Client: The target is holo-[acyl-carrier-protein] synthase from Atribacterota: MNPKVYVGIDLINLSRVKKTLSRCEKRFVNRIATSAELEYYRGGSERRFIEGVASLFAVKEAVKKIFLQKNLNPSWKHIQVFHHPSGKPWISLTEEPLKQKFESISLSLSHTAEMVVAVAVGVERLIDNTEA

The starting design is a 93-residue minibinder: GSLADFLYDLFNEVKSKNPGVSFEIFSQAVVKALPGQPIKLVVDALAALIKVAERLYKEGRITEEEFKRIYSRLKAALEAAEGELAAEEAAAQ

The predicted pose of the binder on its target:
């Protein structure tokens, strides 16, 4: 039996994020992220912060898209993004129904000068019944 | 391509966590996620998936039969997306 794989992709323009942050930074970042998530990106350059917020938004959008395929719509803060010492992102899901849907969720980010691309890959948890 | 390296690394991570996931399954899931994305990204992602398939075939990680099946599907999608990109670029001029 082949495992079911779900992919979410999101592409974020950095200049648009910069404009949003210049207009309503606190409202925007507080809607999408916890203080703990934001601390990873503070203390660096303005460019690092803009890229960090764009990355955070892109990852959460990509993950929301794989849950939408399972008819779930997690909130922004139900998907929390942290980093390994290597800098590689990983997610924590706050709600038990979300945790149960996938055996694994893998994330990848790439940057150009103008864009952030996030890809999330969820592998469905296989259970010994036909309704999975 | 850096997008090809990105997808190759992502596939290897997925495969290491989930040995039952083939590249064919992985690539089909990526393709299903492309509608609604900017057409330039769609073209680049499809081209990158073909490059990953070629790399895996050279590495002996997929069979010739798997490669031909995957390539045929991706190439058809790529040609359609390239047509859409060309039309979009012509309209923008």
């Amino acid at each position: 039996m082949n495992p079911k794989v779900y992919v979410g992709i999101d592409l974020i323009n950095l200049s648009r994020v910069k404009k949003t942050l210049s207009r309503c930074e606190k409202r925007f970042v507080n809607r999408i992220a916890t203080s703990a998530e934001l601390e990873y990106y503070r203390g660096g350059s303005e460019r690092r912060f803009i890229e960090g917020v764009a990355s955070l938004f892109a990852v959460k959008e990509a993950v929301k898209k794989i849950f939408l395929q399972k008819n779930l719509n997690p909130s922004w803060k139900h998907i929390q993004v942290f980093h390994h010492p290597s800098g590689k992102p990983w997610i924590s899901l706050t709600e038990e129904p979300l945790k149960q849907k996938f055996e694994s969720i893998s994330l990848s980010l790439s940057h150009t000068a103008e864009m952030v691309v996030a890809v999330a890959v969820g592998v469905e948890r296989l259970i010994d019944n036909t309704e999975a | 391509g850096s997008l090809a390296d990105f997808l190759y690394d992502l596939f290897n991570e997925v495969k290491s966590k989930n040995p039952g996931v083939s590249f064919e399954i992985f690539s089909q899931a990526v393709v299903k996620a492309l509608p609604g994305q900017p057409i330039k990204l769609v073209v680049d992602a499809l081209a990158a998936l073909i490059k990953v398939a070629e790399r895996l075939y050279k590495e002996g990680r997929i069979t010739e039969e798997e490669f031909k099946r995957i390539y045929s599907r991706l190439k058809a999608a790529l040609e359609a997306a390239e047509g859409e990109l060309a039309a979009e670029e012509a309209a923008a001029q």

Where does it sit?

Consultant: Across the target's strands, on a hydrophobic patch that includes Val5, Val7, Ile9, Leu11, Val119, Val121 and Val123, alongside polar Lys88, Ser104, Ser108 and Ser110. Every structure and outcome here is computed, and none is backed by experiment.

Client: Trial 1 is p.Asn18Leu. The binder's loop residue Asn18 hydrogen-bonds to target Ser104 and rests against Val123. What happens?

Consultant: Predicted binding is far weaker, with no reliable placement of the binder. Leucine cannot make that hydrogen bond, which may be why. The start remains the running best.

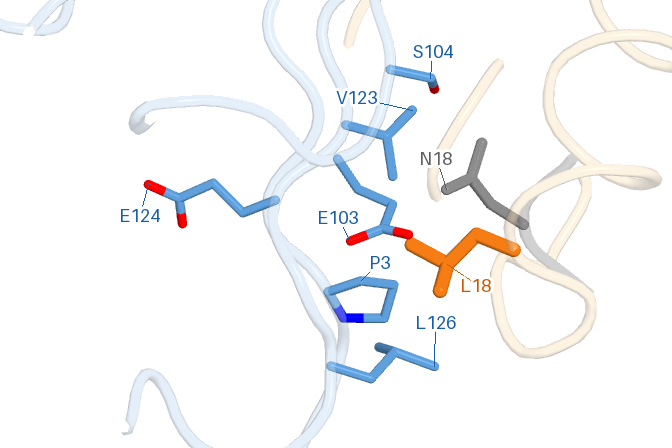
Close-up of p.Asn18Leu, with the old side chain gray, the new one orange and target residues, including Ser104 and Val123, blue. Only one of the repeated predictions is pictured each time, with dashes for its possible hydrogen bonds; the discussion ignores those that don't recur across predictions.

Client: In trial 2, p.Gln37Arg replaces a loop residue that touches target Ile9 and hydrogen-bonds to its backbone. How does it fare?

Consultant: Predicted binding is about the same, so the edit is not kept. Arginine gives up Ile9 and lies near the target's like-charged Lys65, while binder Val30 loses target Val7. The contacts don't explain why this is tolerated.

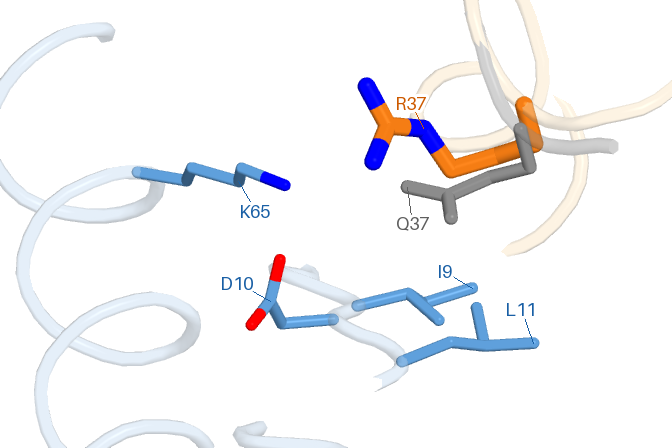
The p.Gln37Arg edit beside target Ile9, Leu11 and Lys65.

Client: What about trial 3, p.Ala33Leu, where helix 2 meets target Val7 and Ile9?

Consultant: It gives much weaker predicted binding and an uncertain pose. The helix probably lies too close to the strand to fit leucine.

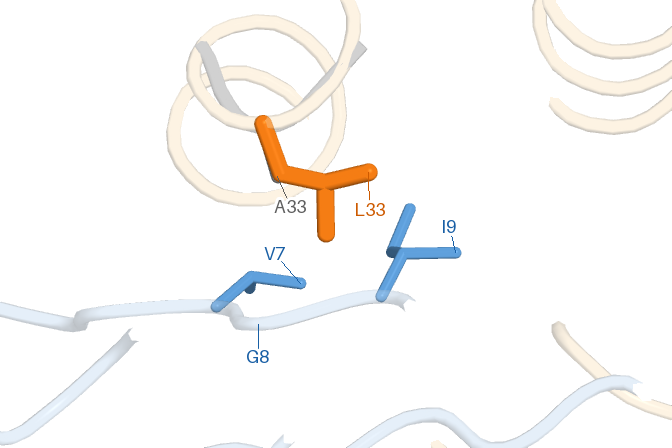
The p.Ala33Leu variant overlaid on the earlier pose, with target Val7, Gly8 and Ile9.

Client: Trial 4 is p.Ile25Phe, also in helix 2. The isoleucine contacts target Asn2 and Val5.

Consultant: Binding is predicted to be weaker. The ring keeps Asn2 but loses Val5. Binder Leu10 gains target Leu107 and binder Phe26 gains target Val121, apparently without making up the loss.

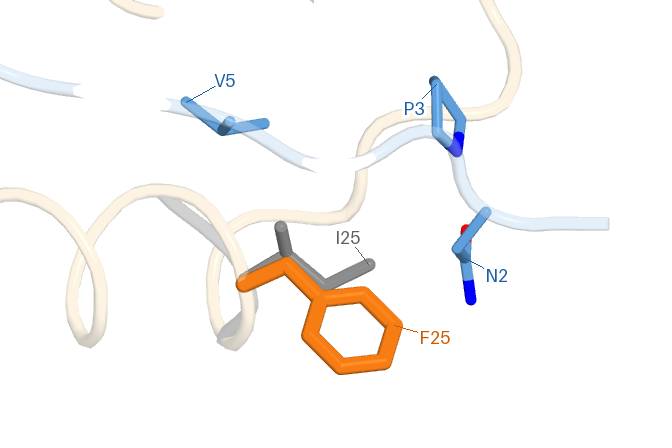
Target Asn2, Pro3 and Val5 around p.Ile25Phe.

Client: Trial 5, p.Asn18Met, returns to the loop residue that meets target Ser104 and Val123. How does methionine do?

Consultant: Predicted binding is far weaker, and no dependable complex emerges. Flexibility seems to be no substitute for asparagine's polar amide.

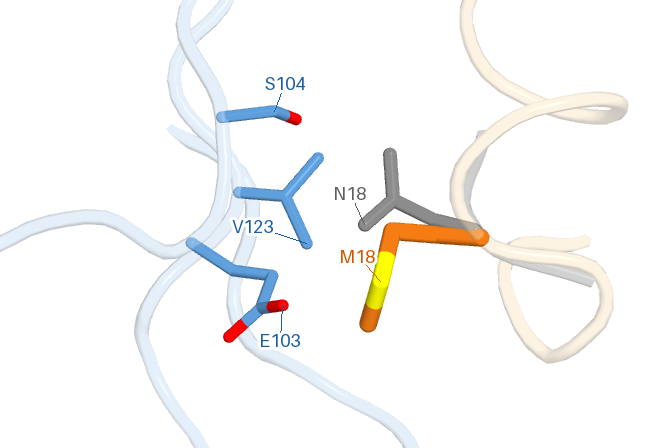
The p.Asn18Met edit near target Glu103, Ser104 and Val123.

Client: In helix 1, binder Leu10 lies against target Ser108, Val119 and Val121. What does p.Leu10Phe do in trial 6?

Consultant: It makes predicted binding weaker. Phenylalanine keeps those partners and adds target Ser106 and Leu107, but binder Val21 loses target Pro3. The larger ring may shift how the binder sits, so touching more residues need not mean fitting better.

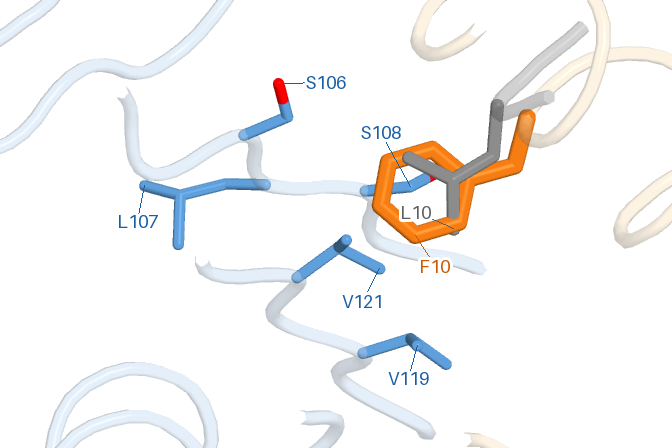
The p.Leu10Phe edit among target Ser106, Leu107, Ser108, Val119 and Val121.

Client: Trial 7 is p.Ala29Leu, at a helix 2 alanine touching target Val5 and Val7.

Consultant: Predicted binding comes out far weaker, with the pose unresolved. As at binder position 33, I infer a shortage of room. The running best is still the start.

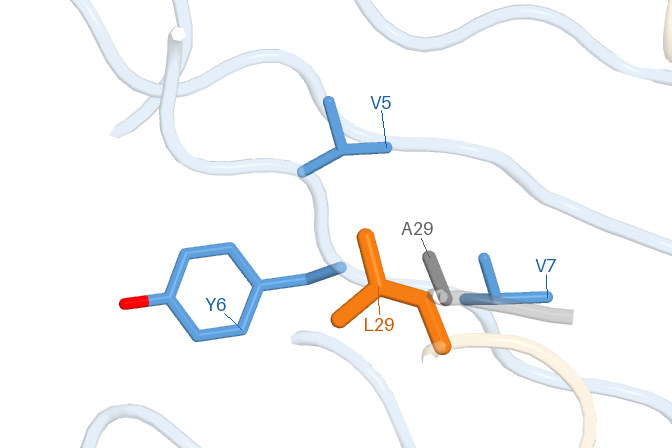
Target Val5, Tyr6 and Val7 beside p.Ala29Leu.

Client: Trial 8 is p.Ala45Met, in helix 3. The alanine has no consistent contact with the target. Does it matter?

Consultant: Predicted binding is far stronger, and this becomes the running best. Methionine only grazes target Ile9 and Val119, while binder Leu10 gains target Leu107 and binder Leu41 gains target Val117. Its own contacts hardly explain so large a gain; it may help seat the surrounding helices on the hydrophobic patch.

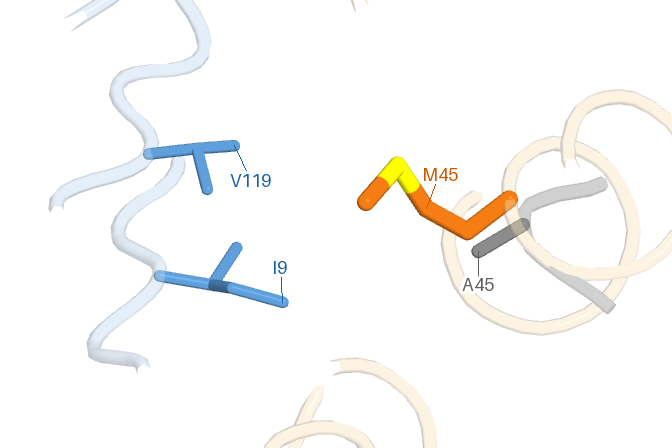
The p.Ala45Met edit with target Ile9 and Val119.

Client: With Met45 carried forward, trial 9 adds p.Gly1Gln at the binder's N-terminus, which has no lasting target contact.

Consultant: Predicted binding is essentially unchanged. Glutamine finds no steady partner either, and the edit is left out.

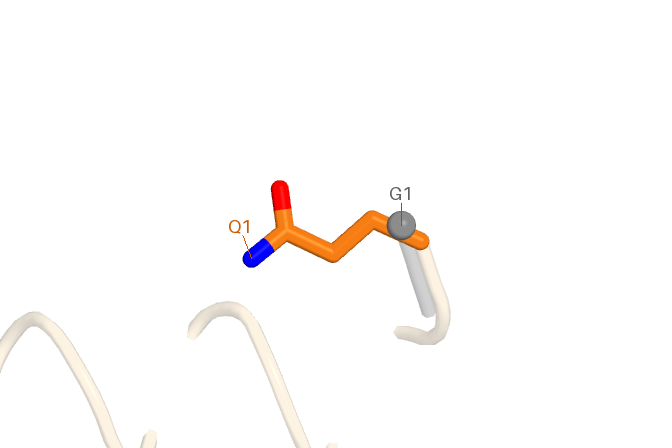
Close-up of p.Gly1Gln, with no target residue near enough to draw.

Client: And trial 10, p.Asn18Trp, replacing the amide that hydrogen-bonds to target Ser104 beside Val123?

Consultant: Far weaker predicted binding, without a trustworthy pose. Leucine, methionine and tryptophan differ in size and shape yet fare alike, which suggests that the compact amide and its hydrogen bond matter.

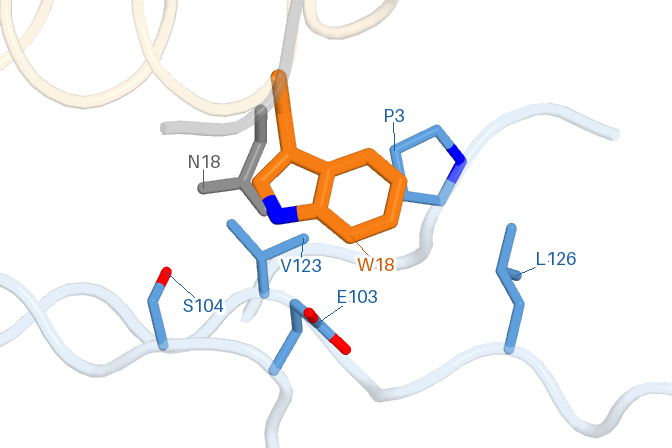
The p.Asn18Trp edit near target Pro3, Ser104 and Val123.

Client: Trial 11 is p.Val14Tyr. This helix 1 valine sits against target Val121.

Consultant: Here predicted binding is much weaker, and the binder cannot be placed with confidence. Tyrosine is probably too large for a spot where two valines meet.

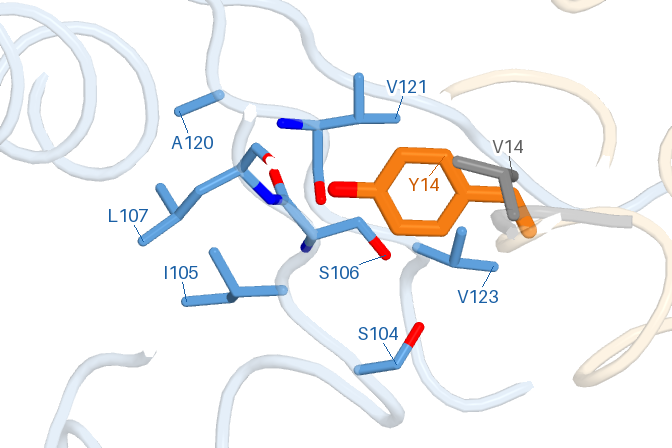
The p.Val14Tyr variant superimposed on the earlier pose, near target Ser106, Val121 and Val123.

Client: Trial 12 repeats p.Ala29Leu, opposite target Val5 and Val7, now with binder Met45 present. What is the result?

Consultant: Again predicted binding is far weaker and the pose unclear. The same outcome in both backgrounds supports a local limit on size.

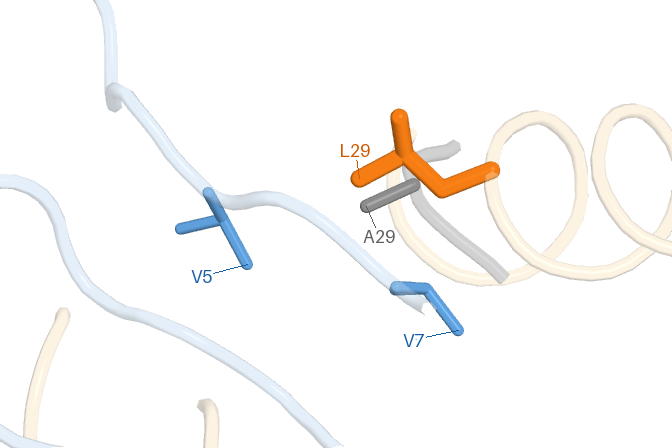
The p.Ala29Leu edit next to target Val5 and Val7.

Client: In the running best, binder Ile25 touches target Val5. How does trial 13, p.Ile25Trp, compare?

Consultant: Predicted binding is weaker by a wide margin. Tryptophan contacts target Asn2 and leaves Val5. Like phenylalanine, it seems unable to sit where the branched isoleucine does.

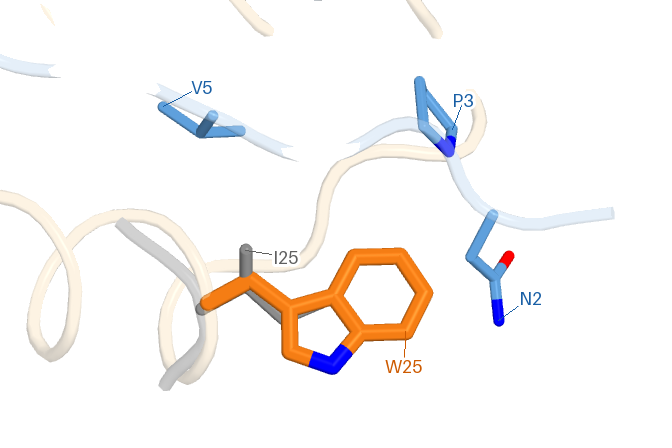
Target Asn2, Pro3 and Val5 around p.Ile25Trp.

Client: Trial 14 replaces that same neighbour of target Val5, with p.Ile25Gln.

Consultant: Predicted binding holds about level, so isoleucine stays. Glutamine also loses Val5, but hydrogen-bonds to the backbone of target Pro3. That may provide compensation the aromatic rings lack.

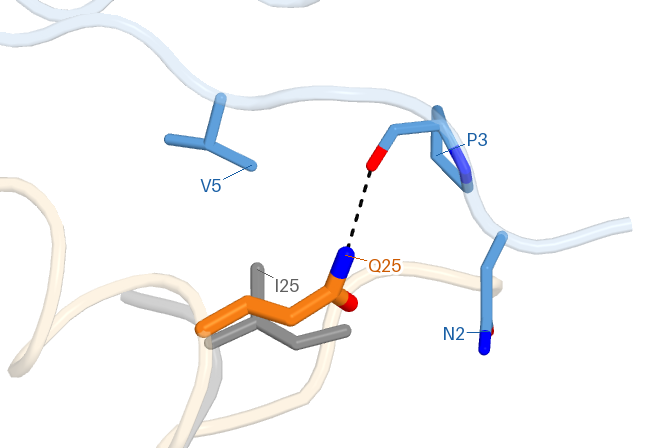
The p.Ile25Gln edit with target Asn2, Pro3 and Val5.

Client: Binder Glu13, in helix 1, forms a salt bridge with target Lys88 and touches Ser106. What follows from p.Glu13Pro in trial 15?

Consultant: Much weaker predicted binding, and no convincing bound arrangement. Proline removes the charge and tends to disrupt helices; this trial cannot separate the two effects.

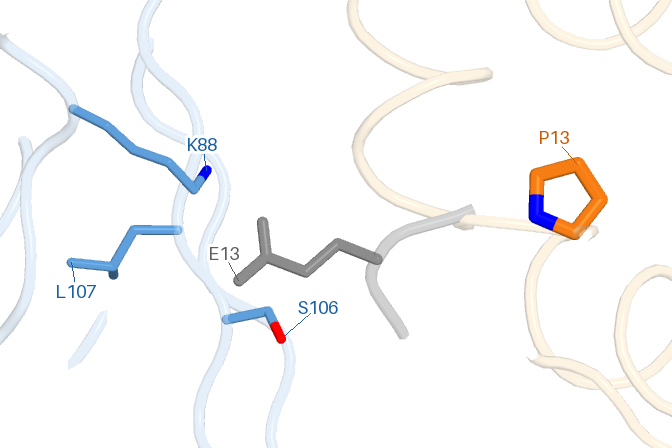
The p.Glu13Pro variant laid over the earlier pose, with target Lys88, Ser106 and Leu107.

Client: Trial 16 is p.Phe6Asn, in helix 1. In the running best, the ring leans on target Ser110.

Consultant: Predicted binding is stronger, and the edit is kept. Asparagine hydrogen-bonds to target Ser110 and the backbone of Leu109. This stretch offers polar groups, which an amide can probably satisfy better than a hydrophobic ring.

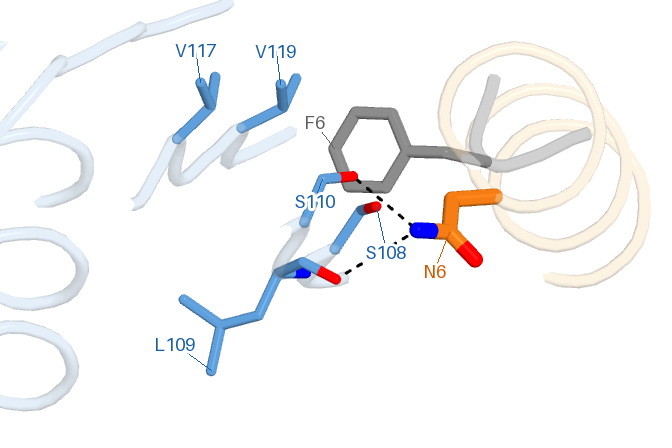
The p.Phe6Asn edit beside target Ser108, Leu109 and Ser110.

Client: Which design is best overall?

Consultant: The one carrying p.Phe6Asn/p.Ala45Met, with a confidently modelled interface and far stronger predicted binding than the start: GSLADNLYDLFNEVKSKNPGVSFEIFSQAVVKALPGQPIKLVVDMLAALIKVAERLYKEGRITEEEFKRIYSRLKAALEAAEGELAAEEAAAQ

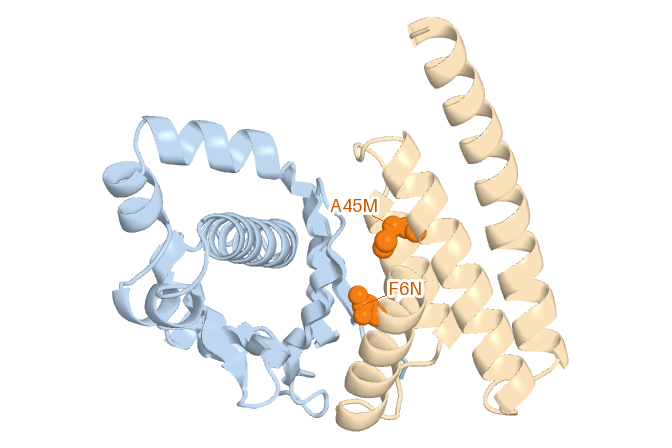
The whole final complex, with the target pale blue, the binder pale orange and the side chains changed by p.Phe6Asn/p.Ala45Met as orange spheres.

Client: So what does this target want from a binder?

Consultant: The predictions favor a close-fitting hydrophobic face with polar contacts around it. On the binder, Leu10 and Val14 cover the area around target Val121, while small alanines at 29 and 33 lie along target Val5, Val7 and Ile9. Binder Val21, Ile25, Val30, Pro38 and Leu41 extend that face. Methionine is favored over alanine at 45, perhaps indirectly, since it is not among the final design's main contacts.

For the binder's polar positions, the predictions favor Asn6 facing target Leu109 and Ser110, and Asn18 facing target Ser104, with Glu13 retained opposite target Lys88. They tolerate glutamine at binder positions 1 and 25, and arginine at 37. They argue against aromatic rings at 10, 14 and 25, leucine at 29 or 33, hydrophobic replacements at 18, and proline at 13.